Substitutions in a minibinder against a Luteibacter DUF4232 domain-containing protein

Target sequence: MPAFTPAVPPCSADMIALVADASDGDFNGMSHGGTYLVLTNKSGKACIVAGLPAVTMKDAKGAVLPVARKAPVGMHPGPAIVPVRIEPGASARLSLRWVSGEVFDQSRCLDPARVELRFGNQVLGAPLNAHLCGEAGKSIDIDQSPLTTAQK

Starting minibinder: NLLLRLFIKFIYLQQQKGPKKIEEAYQVLQQMQQELERQMREARRSRSGRSGGGLSEEQLEALLEMVNVKIVMYAQELELMKEARERKEAKEQQ

Structure prediction before any mutation:
Amino acid sequence: MPAFTPAVPPCSADMIALVADASDGDFNGMSHGGTYLVLTNKSGKACIVAGLPAVTMKDAKGAVLPVARKAPVGMHPGPAIVPVRIEPGASARLSLRWVSGEVFDQSRCLDPARVELRFGNQVLGAPLNAHLCGEAGKSIDIDQSPLTTAQK
Amino acid sequence: NLLLRLFIKFIYLQQQKGPKKIEEAYQVLQQMQQELERQMREARRSRSGRSGGGLSEEQLEALLEMVNVKIVMYAQELELMKEARERKEAKEQQ
């Protein structure tokens, strides 16, 4: 007793709290910025979540900004894309990185107010203070790392 | 039985390539999840502790875990394929 382990379900949005954590500027460099996105399982049961959830950034009015992640390099197919199990009260995180300065021939910069993660039919959102730049007329690129746990 | 047919169909689709086959496999996984949950409820109400298909709660939980993992993986793959298509379309317009 018990004779078996209950199945671990996919995470739903009501099980997870999302926070953008720039770690007091740890990402800042010459013309670069970034943030951690930290997912904390606030429910009483473990769940599994996509290892590379999709990202959307929005302005203060809720309009979707022209931001797109770069194609994942070396991740498909591979173990780095496997789902992540988050125990109750535990966290997993990923990083986002971007260019934050006007280093292009014609630069366009954006100031998102919100970031959203999407996995399956679930969406999580959090406030974000960021300054992203890219070539005018194109979507601004971001680099997204796979989700990892802090279980060690 | 329905669950066995779904498992066989999923294994067949895993051998195939292409976005339509991945989407179809995802749909089969969702059907497998629904059927496993149905059989779980049946087993819990049964005096034998088994579904009409003969599976115990323990067996059903193990299968459901496996299906849940596959559902998450295939949902992510479909999203990545959508993004790759959007990148290709954006480059063609430049």

All structures and binding effects described here are computed predictions, and none has been measured.

Trial 1. With Q76->Y and Q94->R, predicted binding is far weaker than for the starting design, our first parent sequence. Binder Q76, in helix 3, rests against target A50 and L52 and hydrogen-bonds to the backbone of G51 and L52, while terminal Q94 only grazes target K138. The variant cannot be placed reliably. A bulky ring may not replace that amide, but either substitution could be responsible.

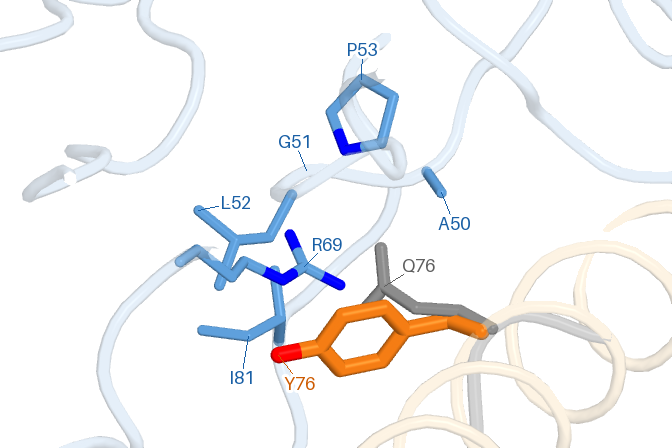
Q76->Y near target A50, G51 and L52, with the old side chain gray, the new one orange and target residues blue. Throughout, dashed lines are the polar contacts of just the one model drawn; the text counts only contacts that most of the models share.

Trial 2. R87->L is expected to hurt. Late in helix 3, the binder's arginine hydrogen-bonds to the backbone of target R69 and lies against A71. Leucine cannot make that bond and only brushes A71, losses that apparently outweigh removing a positive charge near R69.

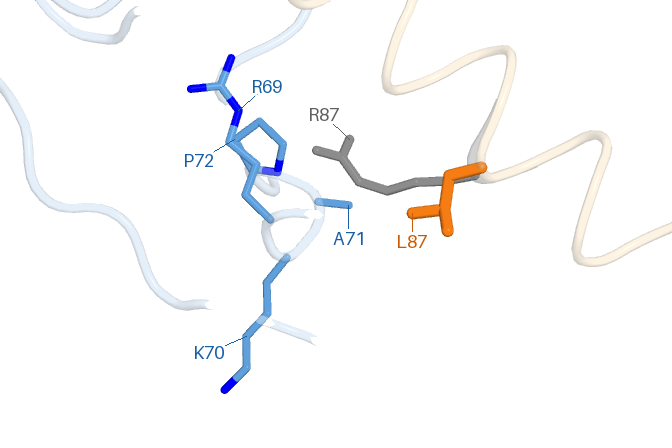
R87->L beside target R69 and A71.

Trial 3. K88->E is predicted to be beneficial, and it enters the parent sequence. Neither side chain at this helix 3 position touches the target consistently, so contacts do not explain the gain.

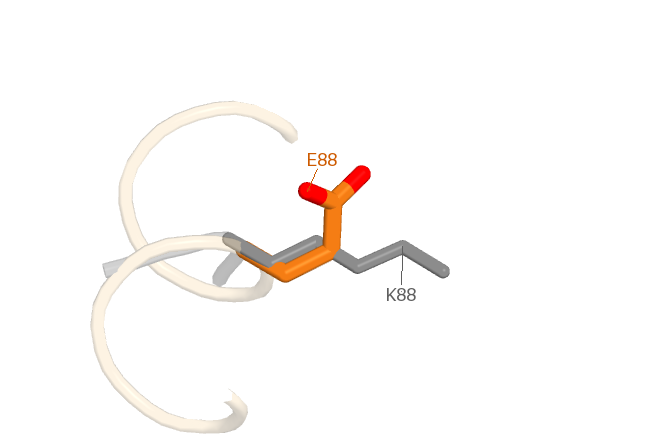
K88->E, with no target residue close enough to draw.

Trial 4. Together, E58->V and E77->H leave predicted binding about the same. In helix 3, valine keeps the contact with target F4, and histidine lies against target G78 and P79, where glutamate only skimmed H76. Meanwhile, binder V69 loses target I48, and binder Q76 loses a hydrogen bond to the target's I81 backbone. Gains and losses may cancel, and neither substitution is kept.

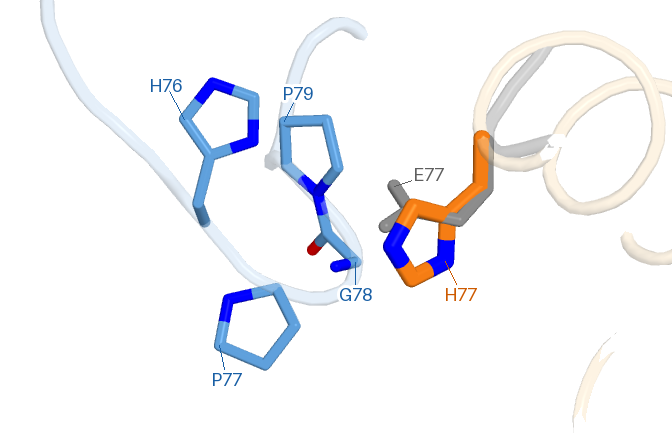
E77->H beside target H76 through P79.

Trial 5. E61->T is predicted to be neutral and is set aside. Early in helix 3, binder E61 touches target F4 and P6 and hydrogen-bonds to the A7 backbone. The shorter threonine simply rests against A7, and binder E58 loses target F4, so those lost contacts seem dispensable.

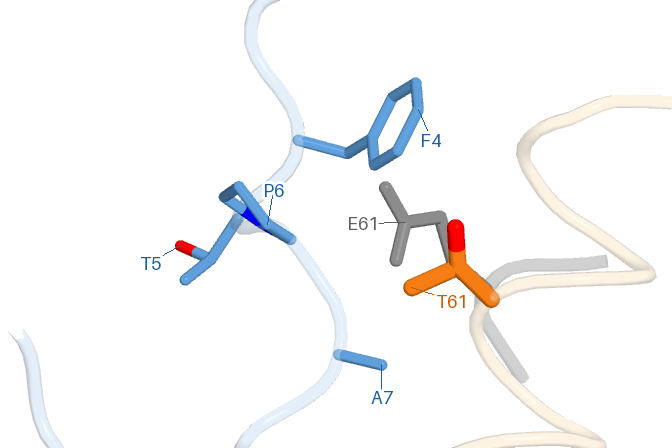
E61->T beside target F4 through A7.

Trial 6. Under E65->Y and L80->R, both in helix 3, the modelled interaction gets much weaker. Binder E65 lies against target A7 and V8, hydrogen-bonding to the V8 backbone, while binder L80 lightly touches target R69, P72 and M75. No dependable pose emerges for the variant. Tyrosine might crowd the target loop, or arginine might repel target R69; we cannot separate them.

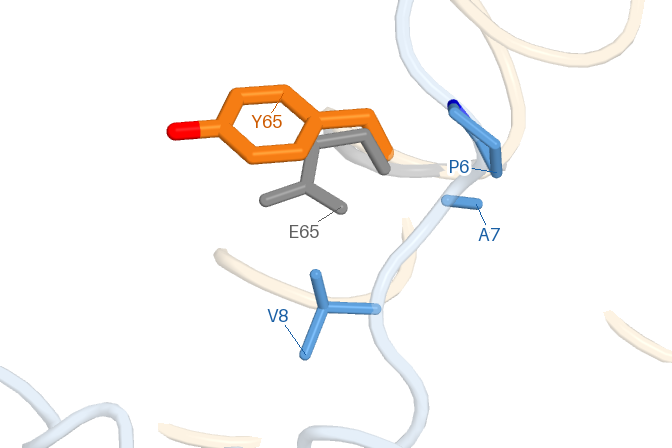
E65->Y, overlaid on the parent's pose, near target P6, A7 and V8.

Trial 7. Combine E61->T with E65->N, and predicted binding is stronger. Binder T61 touches target F4 and A7, while binder E58 again loses F4. Binder N65 gives up nonpolar contact with target V8 but keeps the A7 contact and the V8 backbone hydrogen bond. Since T61 alone is neutral, the gain likely involves N65, whose short, uncharged amide may suit this loop. Both join the parent sequence.

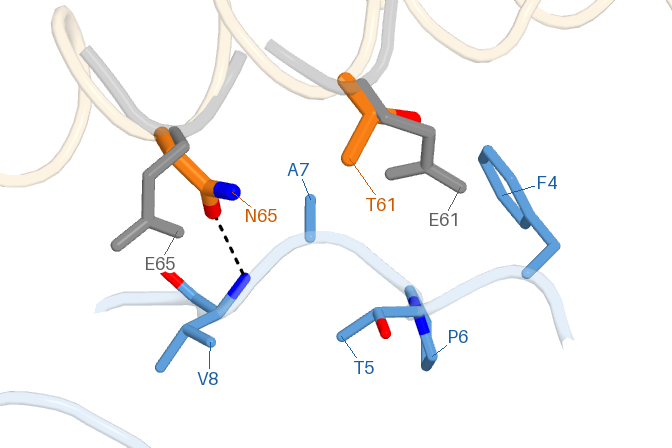
E61->T and E65->N along target F4 through V8.

Trial 8. For V72->I with L80->I, the predicted effect is strongly negative. Binder V72, midway along helix 3, nestles among target P10, I48, V49, A50 and P83. Isoleucine there loses V49, and binder Q76 loses its contact with target A50. Binder I80 keeps target P72 and adds M75. An extra carbon may overfill the site around binder position 72, though the altered branching at 80 could also matter.

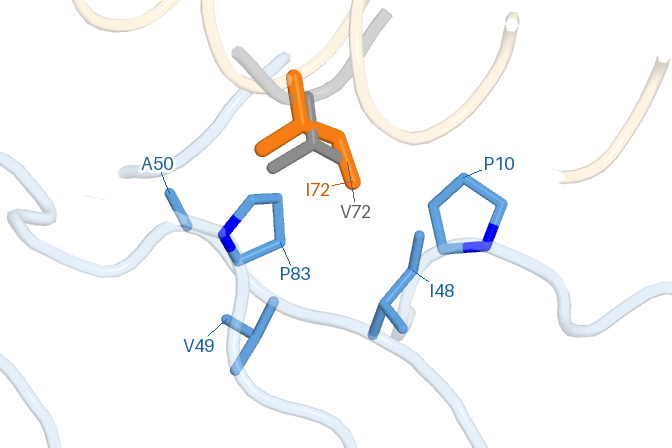
V72->I among target P10, I48, V49, A50 and P83.

Trial 9. S56->T and A90->E make no appreciable difference to predicted binding. Binder position 56, in a loop, has no lasting target contact with either side chain, and E90 in helix 3 gains only a glancing touch of target S139. The parent sequence stands.

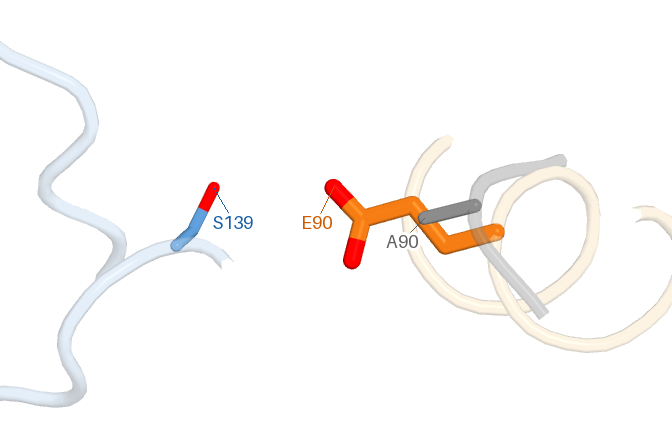
A90->E near target S139.

Trial 10. Q30->E is expected neither to help nor to hurt, and is not retained. This binder position in helix 2 has no persistent target contact as amide or acid, which fits the result.

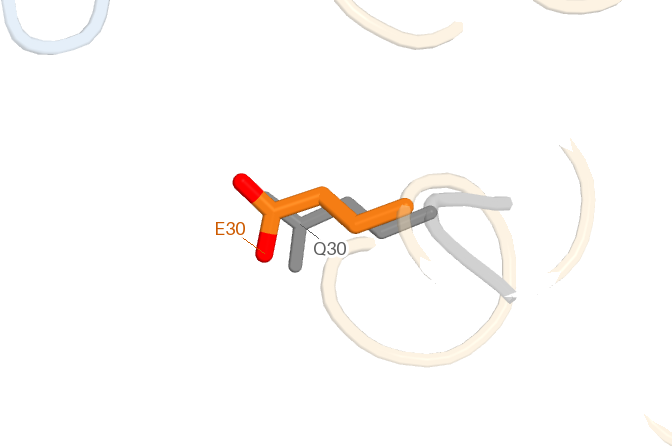
Q30->E, with no target residue within drawing range.

Trial 11. With E57->L and V69->I, both in helix 3, the modelled interaction hardly changes. Leucine only grazes target F4, which glutamate lay against, while isoleucine meets target I48 and P83 just as valine did. That nonpolar patch seems to accept either size. Neither substitution is adopted.

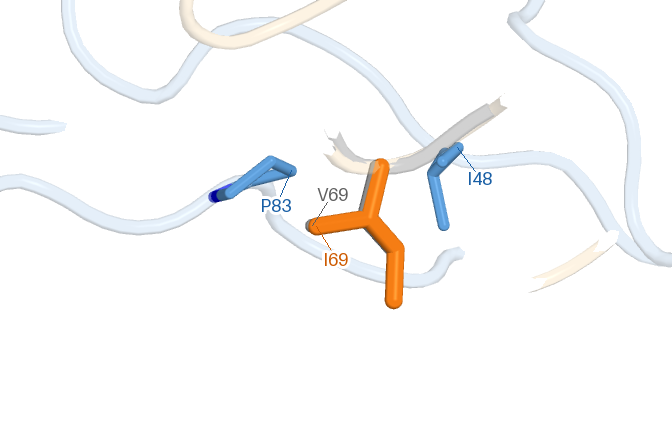
V69->I against target I48 and P83.

Trial 12. E83->M is predicted to be highly deleterious. In helix 3, binder E83 forms a salt bridge with target R69; uncharged methionine settles against target A54 and T56 instead. Binder E79 gains contact with target R118, but binder R87 loses target A71. The new contacts apparently cannot replace the charge pair.

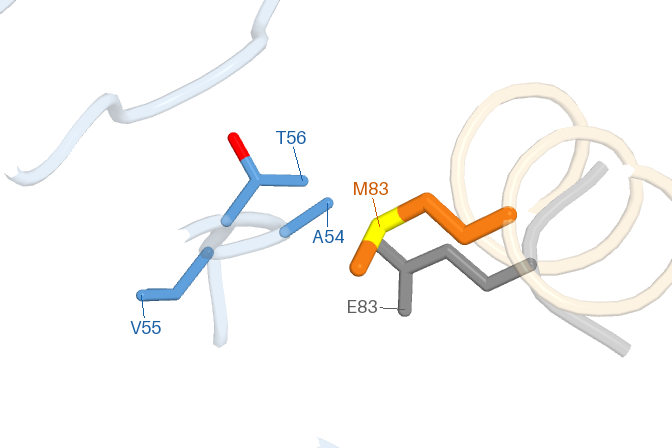
E83->M near target A54, V55 and T56, with the old binder overlaid on the new pose.

Trial 13. For E58->K, the predicted effect is negligible. In the current parent sequence, binder E58 has no stable hold on the target, and lysine gains none, so charge seems unimportant here. Glutamate stays.

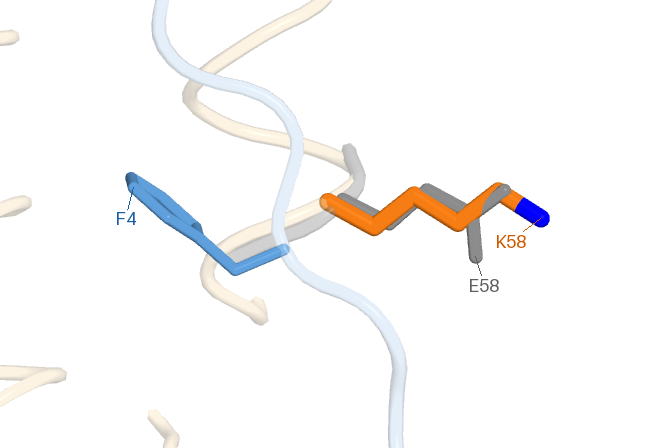
E58->K near target F4.

Trial 14. E77->D with E79->M makes predicted binding far weaker. In helix 3, binder E77 touches target G78, while binder E79 rests against target A54 and forms a salt bridge with R118. The variant's position on the target is uncertain. Methionine cannot keep that bridge, a plausible cause, although the shorter aspartate may contribute.

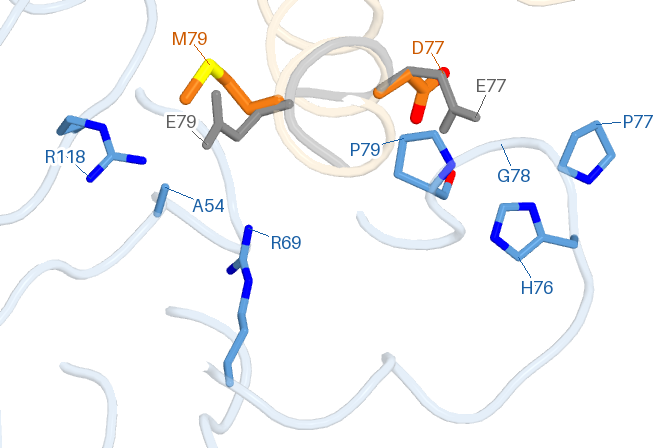
E77->D and E79->M, overlaid on the parent's pose, near target A54, G78 and R118.

Trial 15. With E77->R and A90->E, the modelled interaction gets stronger, and both are kept. Binder R77 gives up target G78 and finds no regular partner, while binder E90 only brushes target S139. The neutral pairing of A90->E in trial 9 hints that arginine matters, but it is never tested alone, and contacts do not explain the gain.

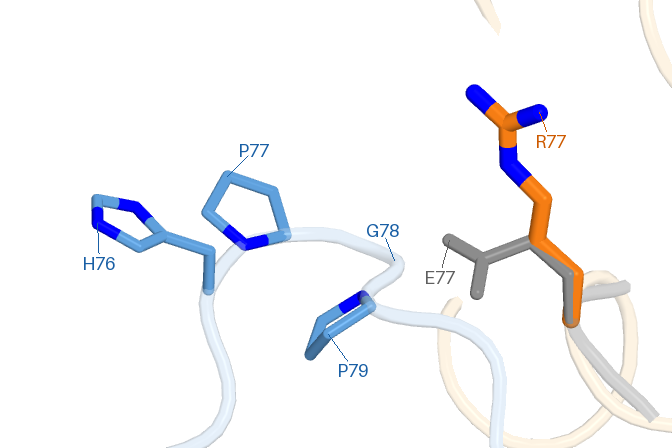
E77->R near target H76 through P79.

This is the best design overall, carrying E61->T, E65->N, E77->R, K88->E and A90->E. Its interface is modelled with confidence, and its predicted binding is far stronger than at the start.

Final minibinder: NLLLRLFIKFIYLQQQKGPKKIEEAYQVLQQMQQELERQMREARRSRSGRSGGGLSEEQLTALLNMVNVKIVMYAQRLELMKEAREREEEKEQQ

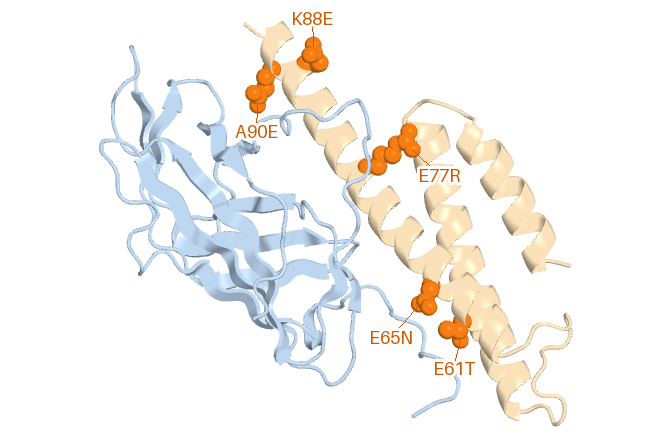
The final complex, with the target pale blue, the binder pale orange and side chains that differ from the start as orange spheres.

So what does this target want? The predictions favor one helix with nonpolar contacts in the middle and polar anchors on either side. Binder N65 and N68 offer amides to the target's V8 backbone, and Q76 does likewise at target G51 and L52. Between them, binder V69, V72 and M73 cover the patch around target P83, with valine or isoleucine acceptable at 69. Further along, acidic binder E79 and E83 pair with target R118 and R69, and binder R87 reaches the target's R69 backbone.

The predictions argue most directly against swapping binder E83 or R87 for nonpolar residues. Tyrosine at binder 65 or 76, isoleucine at 72, methionine at 79, and arginine or isoleucine at 80 also warrant caution, though each appears only alongside another substitution. Binder positions 30, 58 and 61 look tolerant, and the models favor glutamate at 88 and the R77 and E90 pair for reasons the contacts leave open.